An isoleucine on a loop of the target, met by side chains from both a loop and a helix of the starting binder, is the most distinctive residue of this site. The target is a spore coat protein U domain-containing protein from a Planctomycetota bacterium, and the binder is a 66-residue minibinder. Every structure and every effect on binding here is computed, not measured.

Target sequence: MKLFASITLAVSLLAGAASAQNVISGSGCSGFSIGFSGAPQIGSSYTLSCSGGPASGPLALFIGLPDPTGTDITFIGATSCSIYINLSFLATIPGLSTDGSGAFSTTVSIANNPGDVGVVIGQQFAAISIGANPLGVVTTDLLTTTIQS

Starting binder: DYSDDEGYSQEEAIKILKKRLLKFLKSEPDDKKKLIAIFIYNNGFSVYESEEDKELKEVFDKIFNQ

Predicted complex (target, then binder):
């Protein structure tokens, strides 16, 4: 029924609009995956997460200008891993840890600043997993966030 | 923390990574690839101080001051 499809799409688009400005792209290596819930609205927050990492391992969050093409880092021994953050415009949050299930979750709060609307931020986790590849680093796919009103 | 029965503590894991990064930096001639290794060290896993940090920073200084 077209009416049902329209209503369903509107509800899905509202849920998708809550998530449409949070977009996952690229590929994690060794099953390491980035995730999110919620919308990146000013004055609000969204949940940022990762899963499939090493249990209780050292974890870092890369934040910066997204580079969806990515830089393949197999050459350094991180087999089939890529960095999806522009290396010149990057901040990190080090000293995080995955839990016993290889996951981590945090809340990202967005200031109520209308001037931030339209700002694009890339996010990607990296973890140490010494046995996963010759280097011992695994990376997630890319979360690209566009701040919205 | 890491299980000592099946793996490394977080400090041991970071130390192993630093040694692997050092090995790569000493053998790699391509400056762009060296910068990526330095990025991984500086921006992810340098929170635990270890003796490897001194040598990494010396290699790092040589790469940037040539």
């Amino acid at each position: 029924m077209k009416l049902f499809a329209s209503i369903t799409l509107a509800v899905s688009l509202l849920a998708g609009a809550a998530s449409a400005q949070n977009v996952i792209s690229g590929s994690g290596c060794s099953g390491f995956s980035i995730g999110f819930s919620g919308a990146p609205q000013i004055g609000s927050s969204y949940t940022l997460s990762c899963s499939g990492g090493p249990a209780s391992g050292p974890l870092a969050l890369f934040i910066g200008l997204p580079d969806p093409t990515g830089t393949d880092i197999t050459f350094i021994g991180a087999t089939s891993c890529s960095i999806y953050i522009n290396l010149s415009f990057l901040a990190t949050i080090p000293g995080l840890s995955t839990d016993g299930s290889g996951a981590f979750s945090t809340t990202v709060s967005i200031a109520n600043n209308p001037g931030d609307v339209g700002v694009v931020i890339g996010q990607q986790f990296a973890a140490i997993s010494i046995g996963a590849n010759p280097l011992g680093v695994v990376t997630t796919d890319l979360l690209t966030t566009t701040i919205q009103s | 923390d890491y299980s000592d029965d099946e793996g490394y503590s977080q400090e041991e894991a970071i130390k192993i990574l630093k040694k692997r990064l050092l090995k790569f930096l000493k053998s790699e001639p391509d400056d762009k690839k060296k910068l990526i290794a330095i990025f991984i060290y500086n921006n992810g896993f340098s929170v635990y101080e270890s003796e490897e940090d001194k040598e990494l920073k010396e290699v790092f200084d040589k790469i940037f001051n040539q």

That isoleucine is the target's I130. The binder's first helix runs past it and over target P58, I128 and L135, while the second helix covers target F75, I76 and L87. Mutated positions always belong to the binder, and the residues they contact belong to the target.

The first variant changes Q to F at position 10 and F to Y at position 39. Q10 lies against P58 and hydrogen bonds to S97 and the S56 backbone, while F39 rests on I83, L87 and L90. The predicted binding outcome, compared with the starting design, is a loss. F10 covers the same strands without hydrogen bonding, and Y39 adds F62 but brings a hydroxyl into a greasy patch. Either could be the cost.

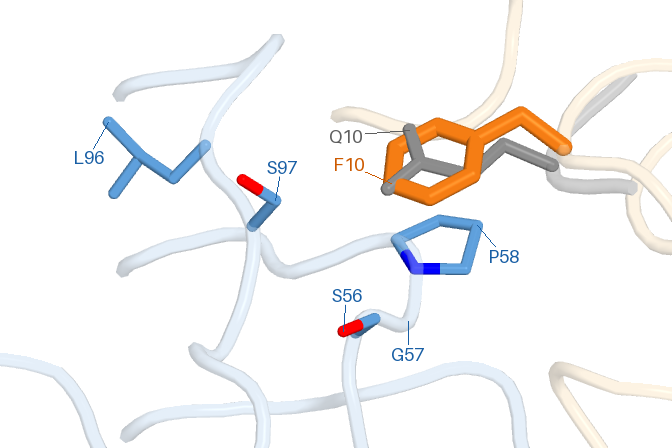
Q to F at position 10 near target S56, P58 and S97, with the old side chain gray, the new one orange and the target's residues blue. Here and below, any dashes link polar atoms that lie close in one sampled model; the discussion ignores those that don't recur across predictions.

Next come I to V at position 14, which touches P58 and I128, and K to D at position 33, which touches F75. Predicted affinity roughly matches the starting design. Both new residues keep those partners, suggesting that position 14 can spare a methyl group and position 33 needs no positive charge. Neither mutation is kept.

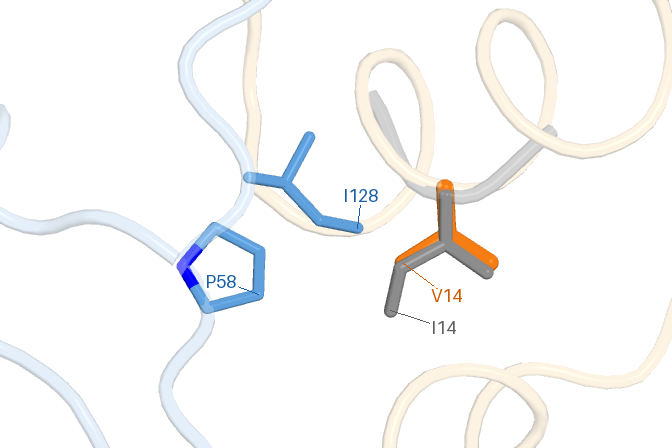
I to V at position 14, beside target P58 and I128.

Another variant changes Y to R at position 8, against I130, and K to V at position 33, against F75. If the binder takes these on, its engagement with the target will likely be severely impaired. Both contacts persist, so they do not explain the drop. An aromatic ring may suit I130 better than a charged chain, or valine may strain the second helix.

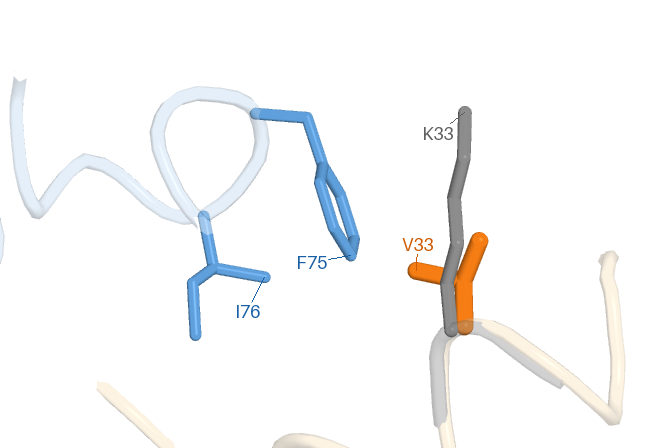
K to V at position 33, near target F75 and I76.

Y to N at position 2 is paired with F to I at position 24. Y2 hydrogen bonds to the I128 backbone, and F24 leans on F75 and I76. The predicted outcome is a large loss against the starting design. N2 finds no stable partner and I24 reaches only I76, so both shorter side chains plausibly give up useful reach.

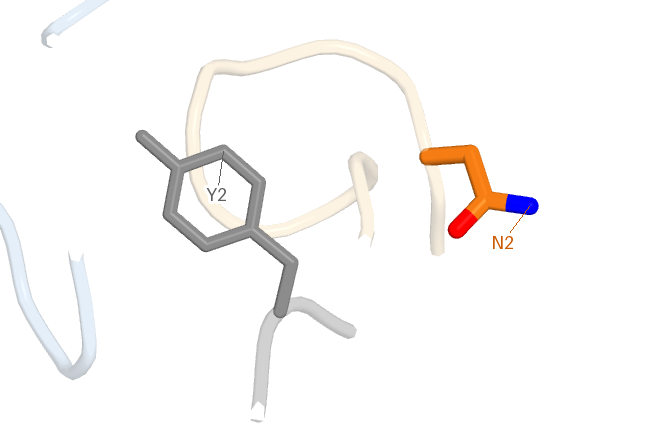
Y to N at position 2, with the old binder laid onto the new pose and no target residue close enough to draw.

The next mutations are A to L at position 13, which touches I130, and V to E at position 47, which only grazes P94 and G95. Predicted affinity increases over the starting design. L13 spans P58 and I130, probably filling hydrophobic space that alanine leaves open, and E47 hydrogen bonds to the G95 backbone. The binder's D5 also engages S129 and I130. The credit cannot be divided, and both mutations carry forward in the best design so far.

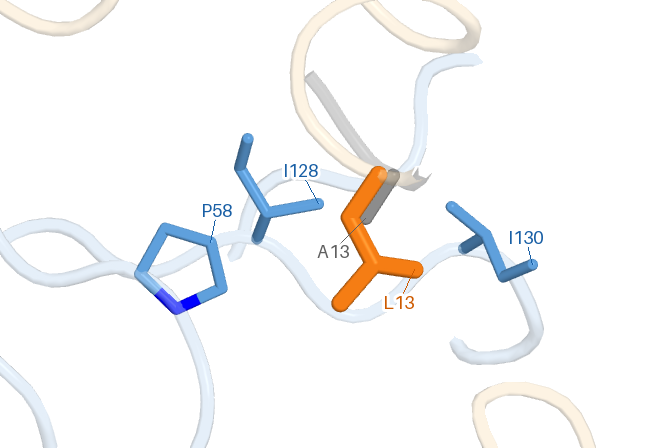
A to L at position 13, among target P58, I128 and I130.

On that design, Q to P at position 10 and E to N at position 47 replace the residues that hydrogen bond to S56 and S97, and to G95, respectively. With this pair, engagement is expected to weaken. P10 only brushes P58 and N47 has no lasting contact, so lost polar anchoring is a likely cause.

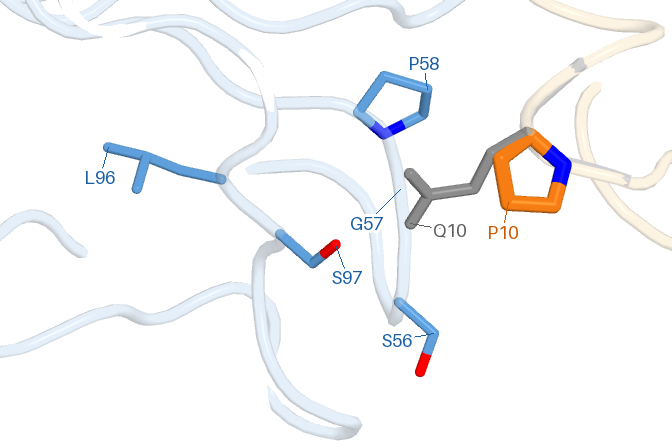
Q to P at position 10, near target S56, P58 and S97.

L to F at position 17 comes with G to V at position 44. L17 nestles among I128, L135 and V137, and G44 lies lightly against A60, F62 and P94. The modelled outcome is a large loss relative to the best design so far. F17 keeps the same partners and V44 meets F62, but the binder's R20 trades its backbone hydrogen bond to L135 for one to N133. Extra bulk at either position may disturb a close fit.

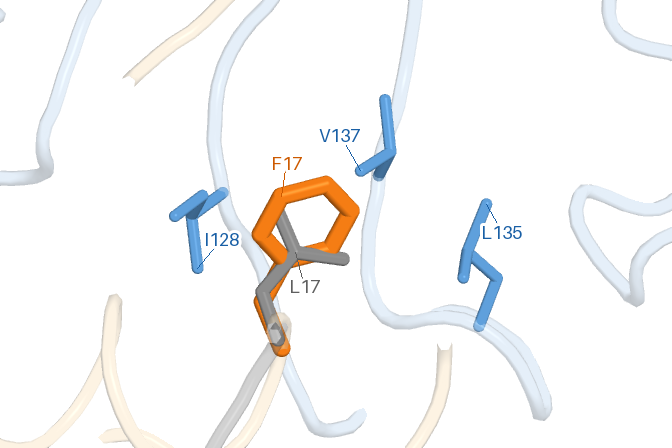
L to F at position 17, among target I128, L135 and V137.

F to Y at position 39 returns, now with E to N at position 47. Here F39 touches F62, I83, L87 and L90, and E47 bonds to G95. Predicted affinity falls below the best design so far. Y39 retains only L87, and N47 again loses the bond, probably for lack of reach. Each mutation has now appeared in two weaker variants, though never alone.

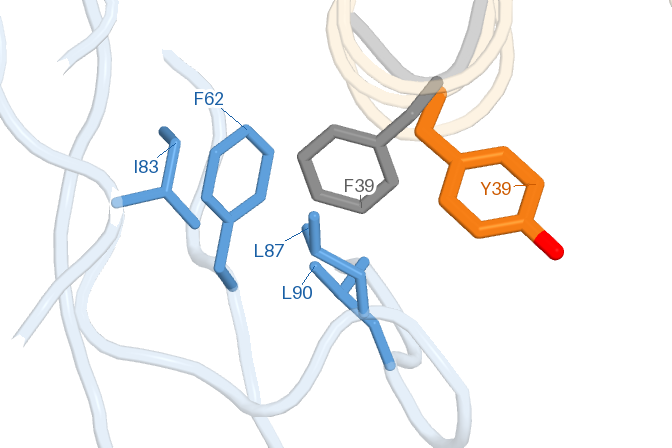
F to Y at position 39, near target F62, I83, L87 and L90.

I to W at position 36 replaces a residue touching F75, I76 and L87, while G to F at position 44 replaces the glycine skimming A60, F62 and P94. Engagement will likely be impaired. W36 spreads toward T71, I73 and I83 but leaves I76. F44 lands on P58 to A60 and A126 to I128, the surface already used by the binder's F45, which loses P58. The two phenylalanines seem to compete for one site.

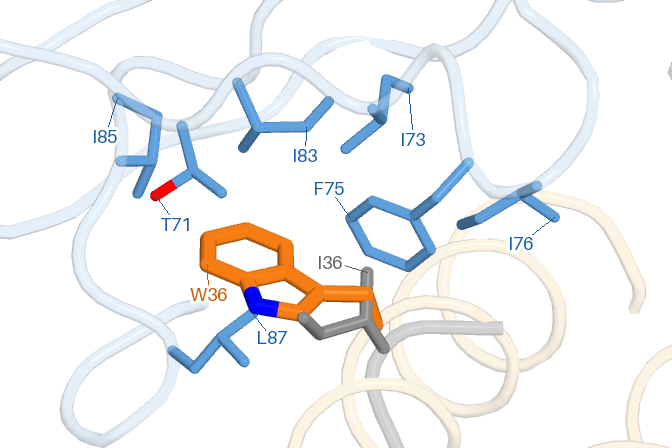
I to W at position 36, near target T71, I73, F75, I76 and L87.

The following variant changes L to I at position 17 and R to I at position 20. L17 sits on I128, L135 and V137, and R20 hydrogen bonds to the backbone of I130, P134 and L135. The predicted outcome is a large loss. The complex cannot be modelled with confidence, so the new contacts are unknown. Isoleucine cannot supply arginine's side-chain hydrogen bonds, which is one plausible reason.

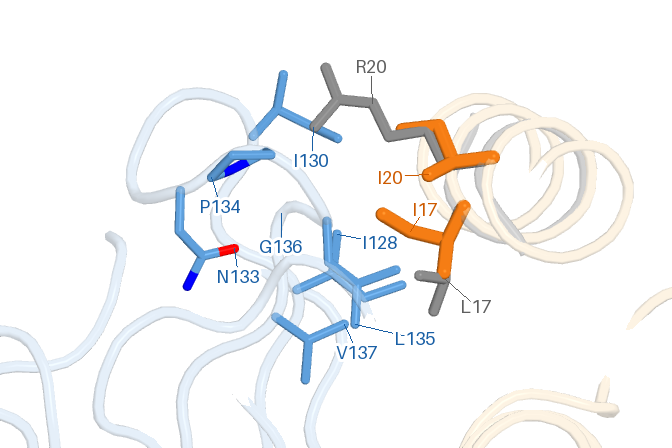
L to I at position 17 and R to I at position 20, near target I128, I130, P134, L135 and V137.

Q to R at position 10 alters the partner of S56, P58 and S97, and L to I at position 21 alters a contact with L135. Predicted affinity is about level with the best design so far, which stays unchanged. R10 keeps P58 and S97 and bonds to the L96 backbone in place of S56, apparently a fair exchange. I21 only grazes L135, suggesting some slack there.

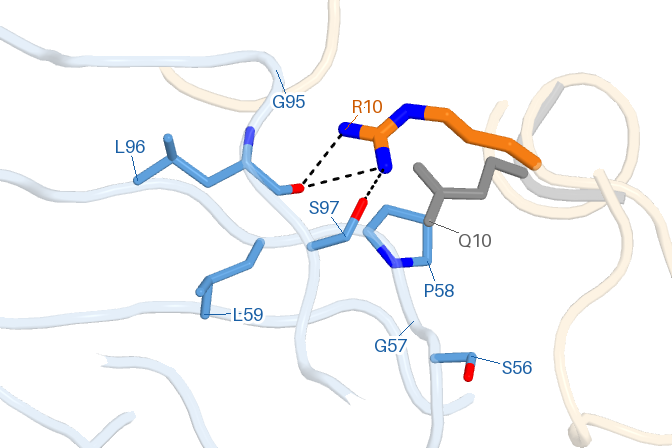
Q to R at position 10, near target P58, G95, L96 and S97.

K to R at position 18 affects a residue with no stable target contact, and I to L at position 40 affects one loosely bordering I73, I76, I83, L135 and V137. These mutations are expected to impair engagement. R18 stays clear of the target and L40 remains loosely placed, yet the pose shifts, bringing binder D53 and L56 onto target A91. The shape at position 40 may help seat the second helix.

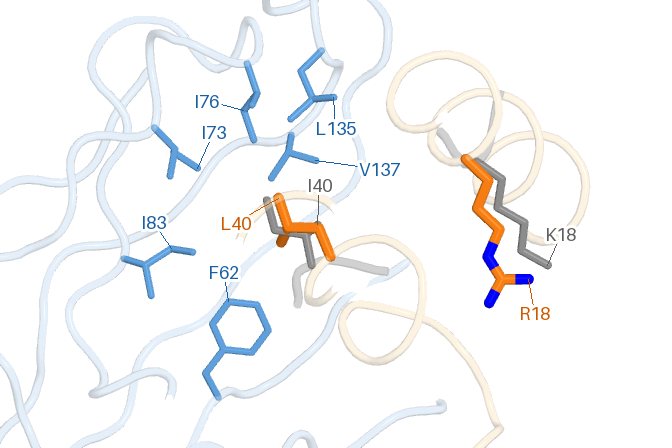
I to L at position 40 with K to R at position 18, showing target F62, I76, L135 and V137.

S to E at position 3 is combined with N to D at position 43. S3 has no settled partner, while N43 touches L90 and T92 and hydrogen bonds to T92 through its backbone. The predicted outcome against the best design so far is a gain. E3 lies on I130 and makes a backbone-to-backbone hydrogen bond with G131, and the binder's Y2 and D5 also engage G131. D43 retains only faint contact with F62 and T92. A better seated N-terminal loop is the likelier explanation, though neither mutation is isolated. Both carry forward.

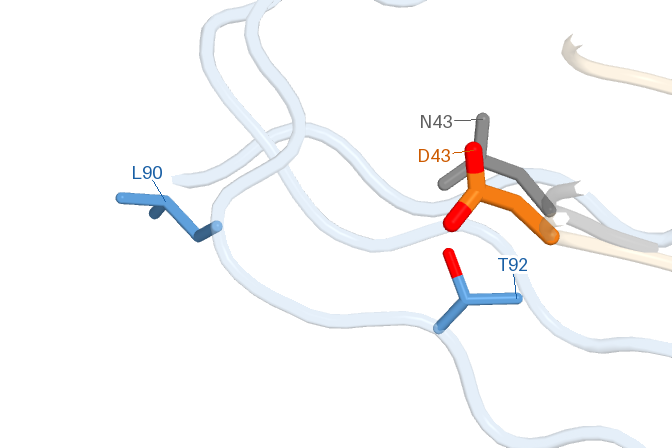
N to D at position 43, near target L90 and T92.

From this new design, a variant changes Q to K at position 10, beside S56, P58 and S97, and L to M at position 17, on I128, L135 and V137. Predicted affinity drops sharply. K10 hydrogen bonds much as arginine does, and M17 keeps leucine's partners, so these contacts explain little. As in the F17 variant, binder R20 switches from L135 to N133, hinting that leucine's shape helps position it.

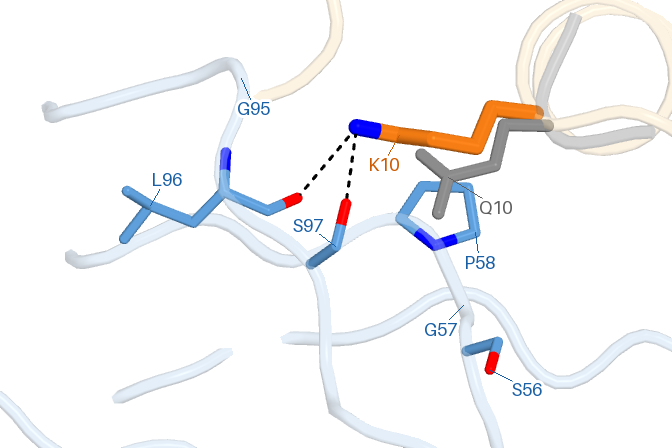
Q to K at position 10, near target P58, L96 and S97.

Q to K at position 10 is also tried with L to A at position 25. Q10 bonds to S56 and S97, whereas L25 has no regular target contact. Engagement will likely be much weaker than in the best design so far. K10 keeps P58 and S97 but loses S56, and A25 stays off the target. Lysine is suspect, being shared by two large predicted losses, but removing L25 could also loosen the binder's own fold.

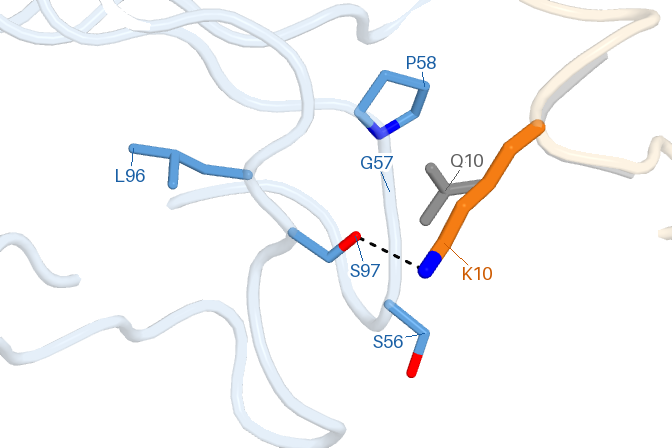
Q to K at position 10, near target S56, P58 and S97.

I to Y at position 36 and I to W at position 40 replace a residue resting on F75 and I76 and one loosely facing I73, I76, L135 and V137. The computed outcome is a large loss. Y36 moves to T71 and L87, hydrogen bonding to T71, and W40 reaches F62, I83 and V137. Meanwhile binder E3 loses I130, and binder L21 loses L135. The large rings may lever the rest of the binder out of place.

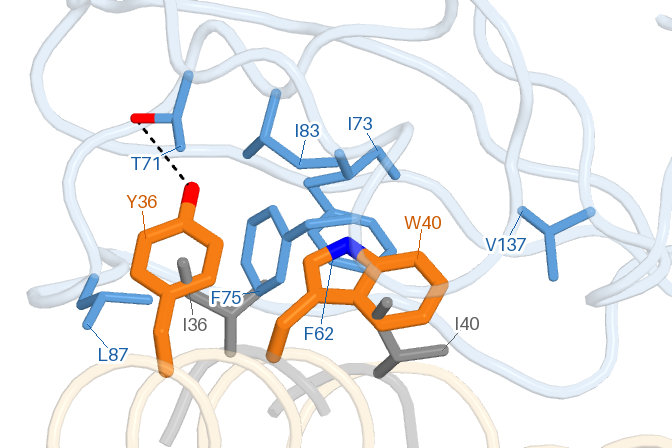
I to Y at position 36 and I to W at position 40, near target F62, T71, I83, L87 and V137.

F to V at position 39, which now touches only L87, is paired with D to E at position 43, which grazes F62 and T92. Predicted affinity falls far below the best design so far. V39 touches L90 instead, and E43 regains the contacts N43 once had, while binder E3 leaves I130. Valine may be too small for this patch, and contact with T92 seems insufficient to compensate.

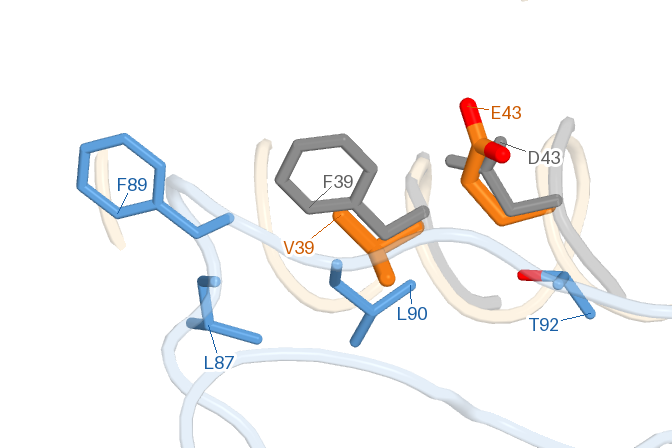
D to E at position 43 and F to V at position 39, near target L87, L90 and T92.

Q to N at position 10 shortens the partner of S56, P58 and S97, and F to W at position 39 enlarges the ring on L87. Engagement will likely be about preserved, and neither mutation is kept. W39 stays on L87, while N10 touches G57 and P58 without hydrogen bonding. Glutamine's bonds therefore appear dispensable, at least alongside tryptophan, and their loss may not explain the earlier declines.

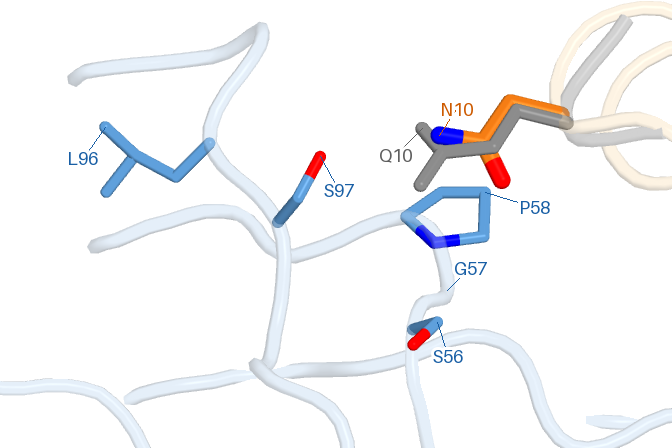
Q to N at position 10, near target G57, P58 and S97.

The best design overall carries S to E at position 3, A to L at position 13, N to D at position 43 and V to E at position 47. It is predicted to bind better than the starting design, with a confidently modelled interface.

Final binder: DYEDDEGYSQEELIKILKKRLLKFLKSEPDDKKKLIAIFIYNDGFSEYESEEDKELKEVFDKIFNQ

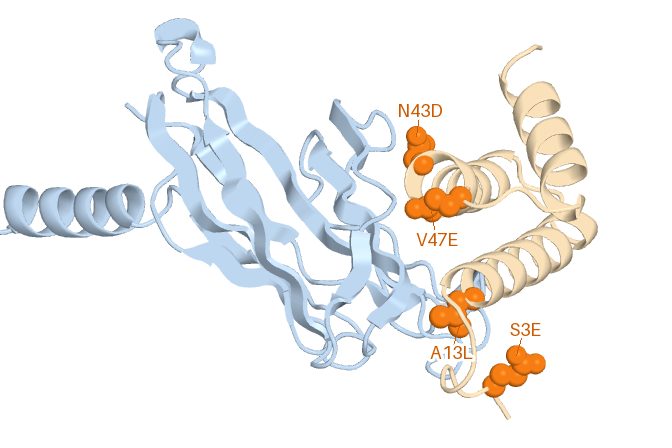
The whole final complex, with the target pale blue, the binder pale orange and the side chains that differ from the start as orange spheres.

The predictions favor a binder that surrounds target I130 with hydrophobic side chains and hydrogen bonds to the backbone of its loop. Binder Y8, L13 and I16 provide the cover, E3, D5 and R20 provide the bonds, and Y2 lies along the loop. They also favor leucine at position 17 against target I128, L135 and V137, a glutamate at 47 long enough to reach target G95, and aromatic rings at 24 on target F75 and I76 and at 39 on target L87, where F or W appears to serve. Binder F45, never mutated, covers the target's strands. Position 10 appears to accept Q, R or N, and position 14 either I or V.

The predictions disfavor variants with large rings at binder positions 36 and 40, added bulk at 44, Y or V at 39, F, P or K at 10, or a replacement for L17 or R20. Because all mutations come in pairs, each single-position preference is an inference. Across them, a close fit around the target's I130 loop appears to matter more than added contacts elsewhere.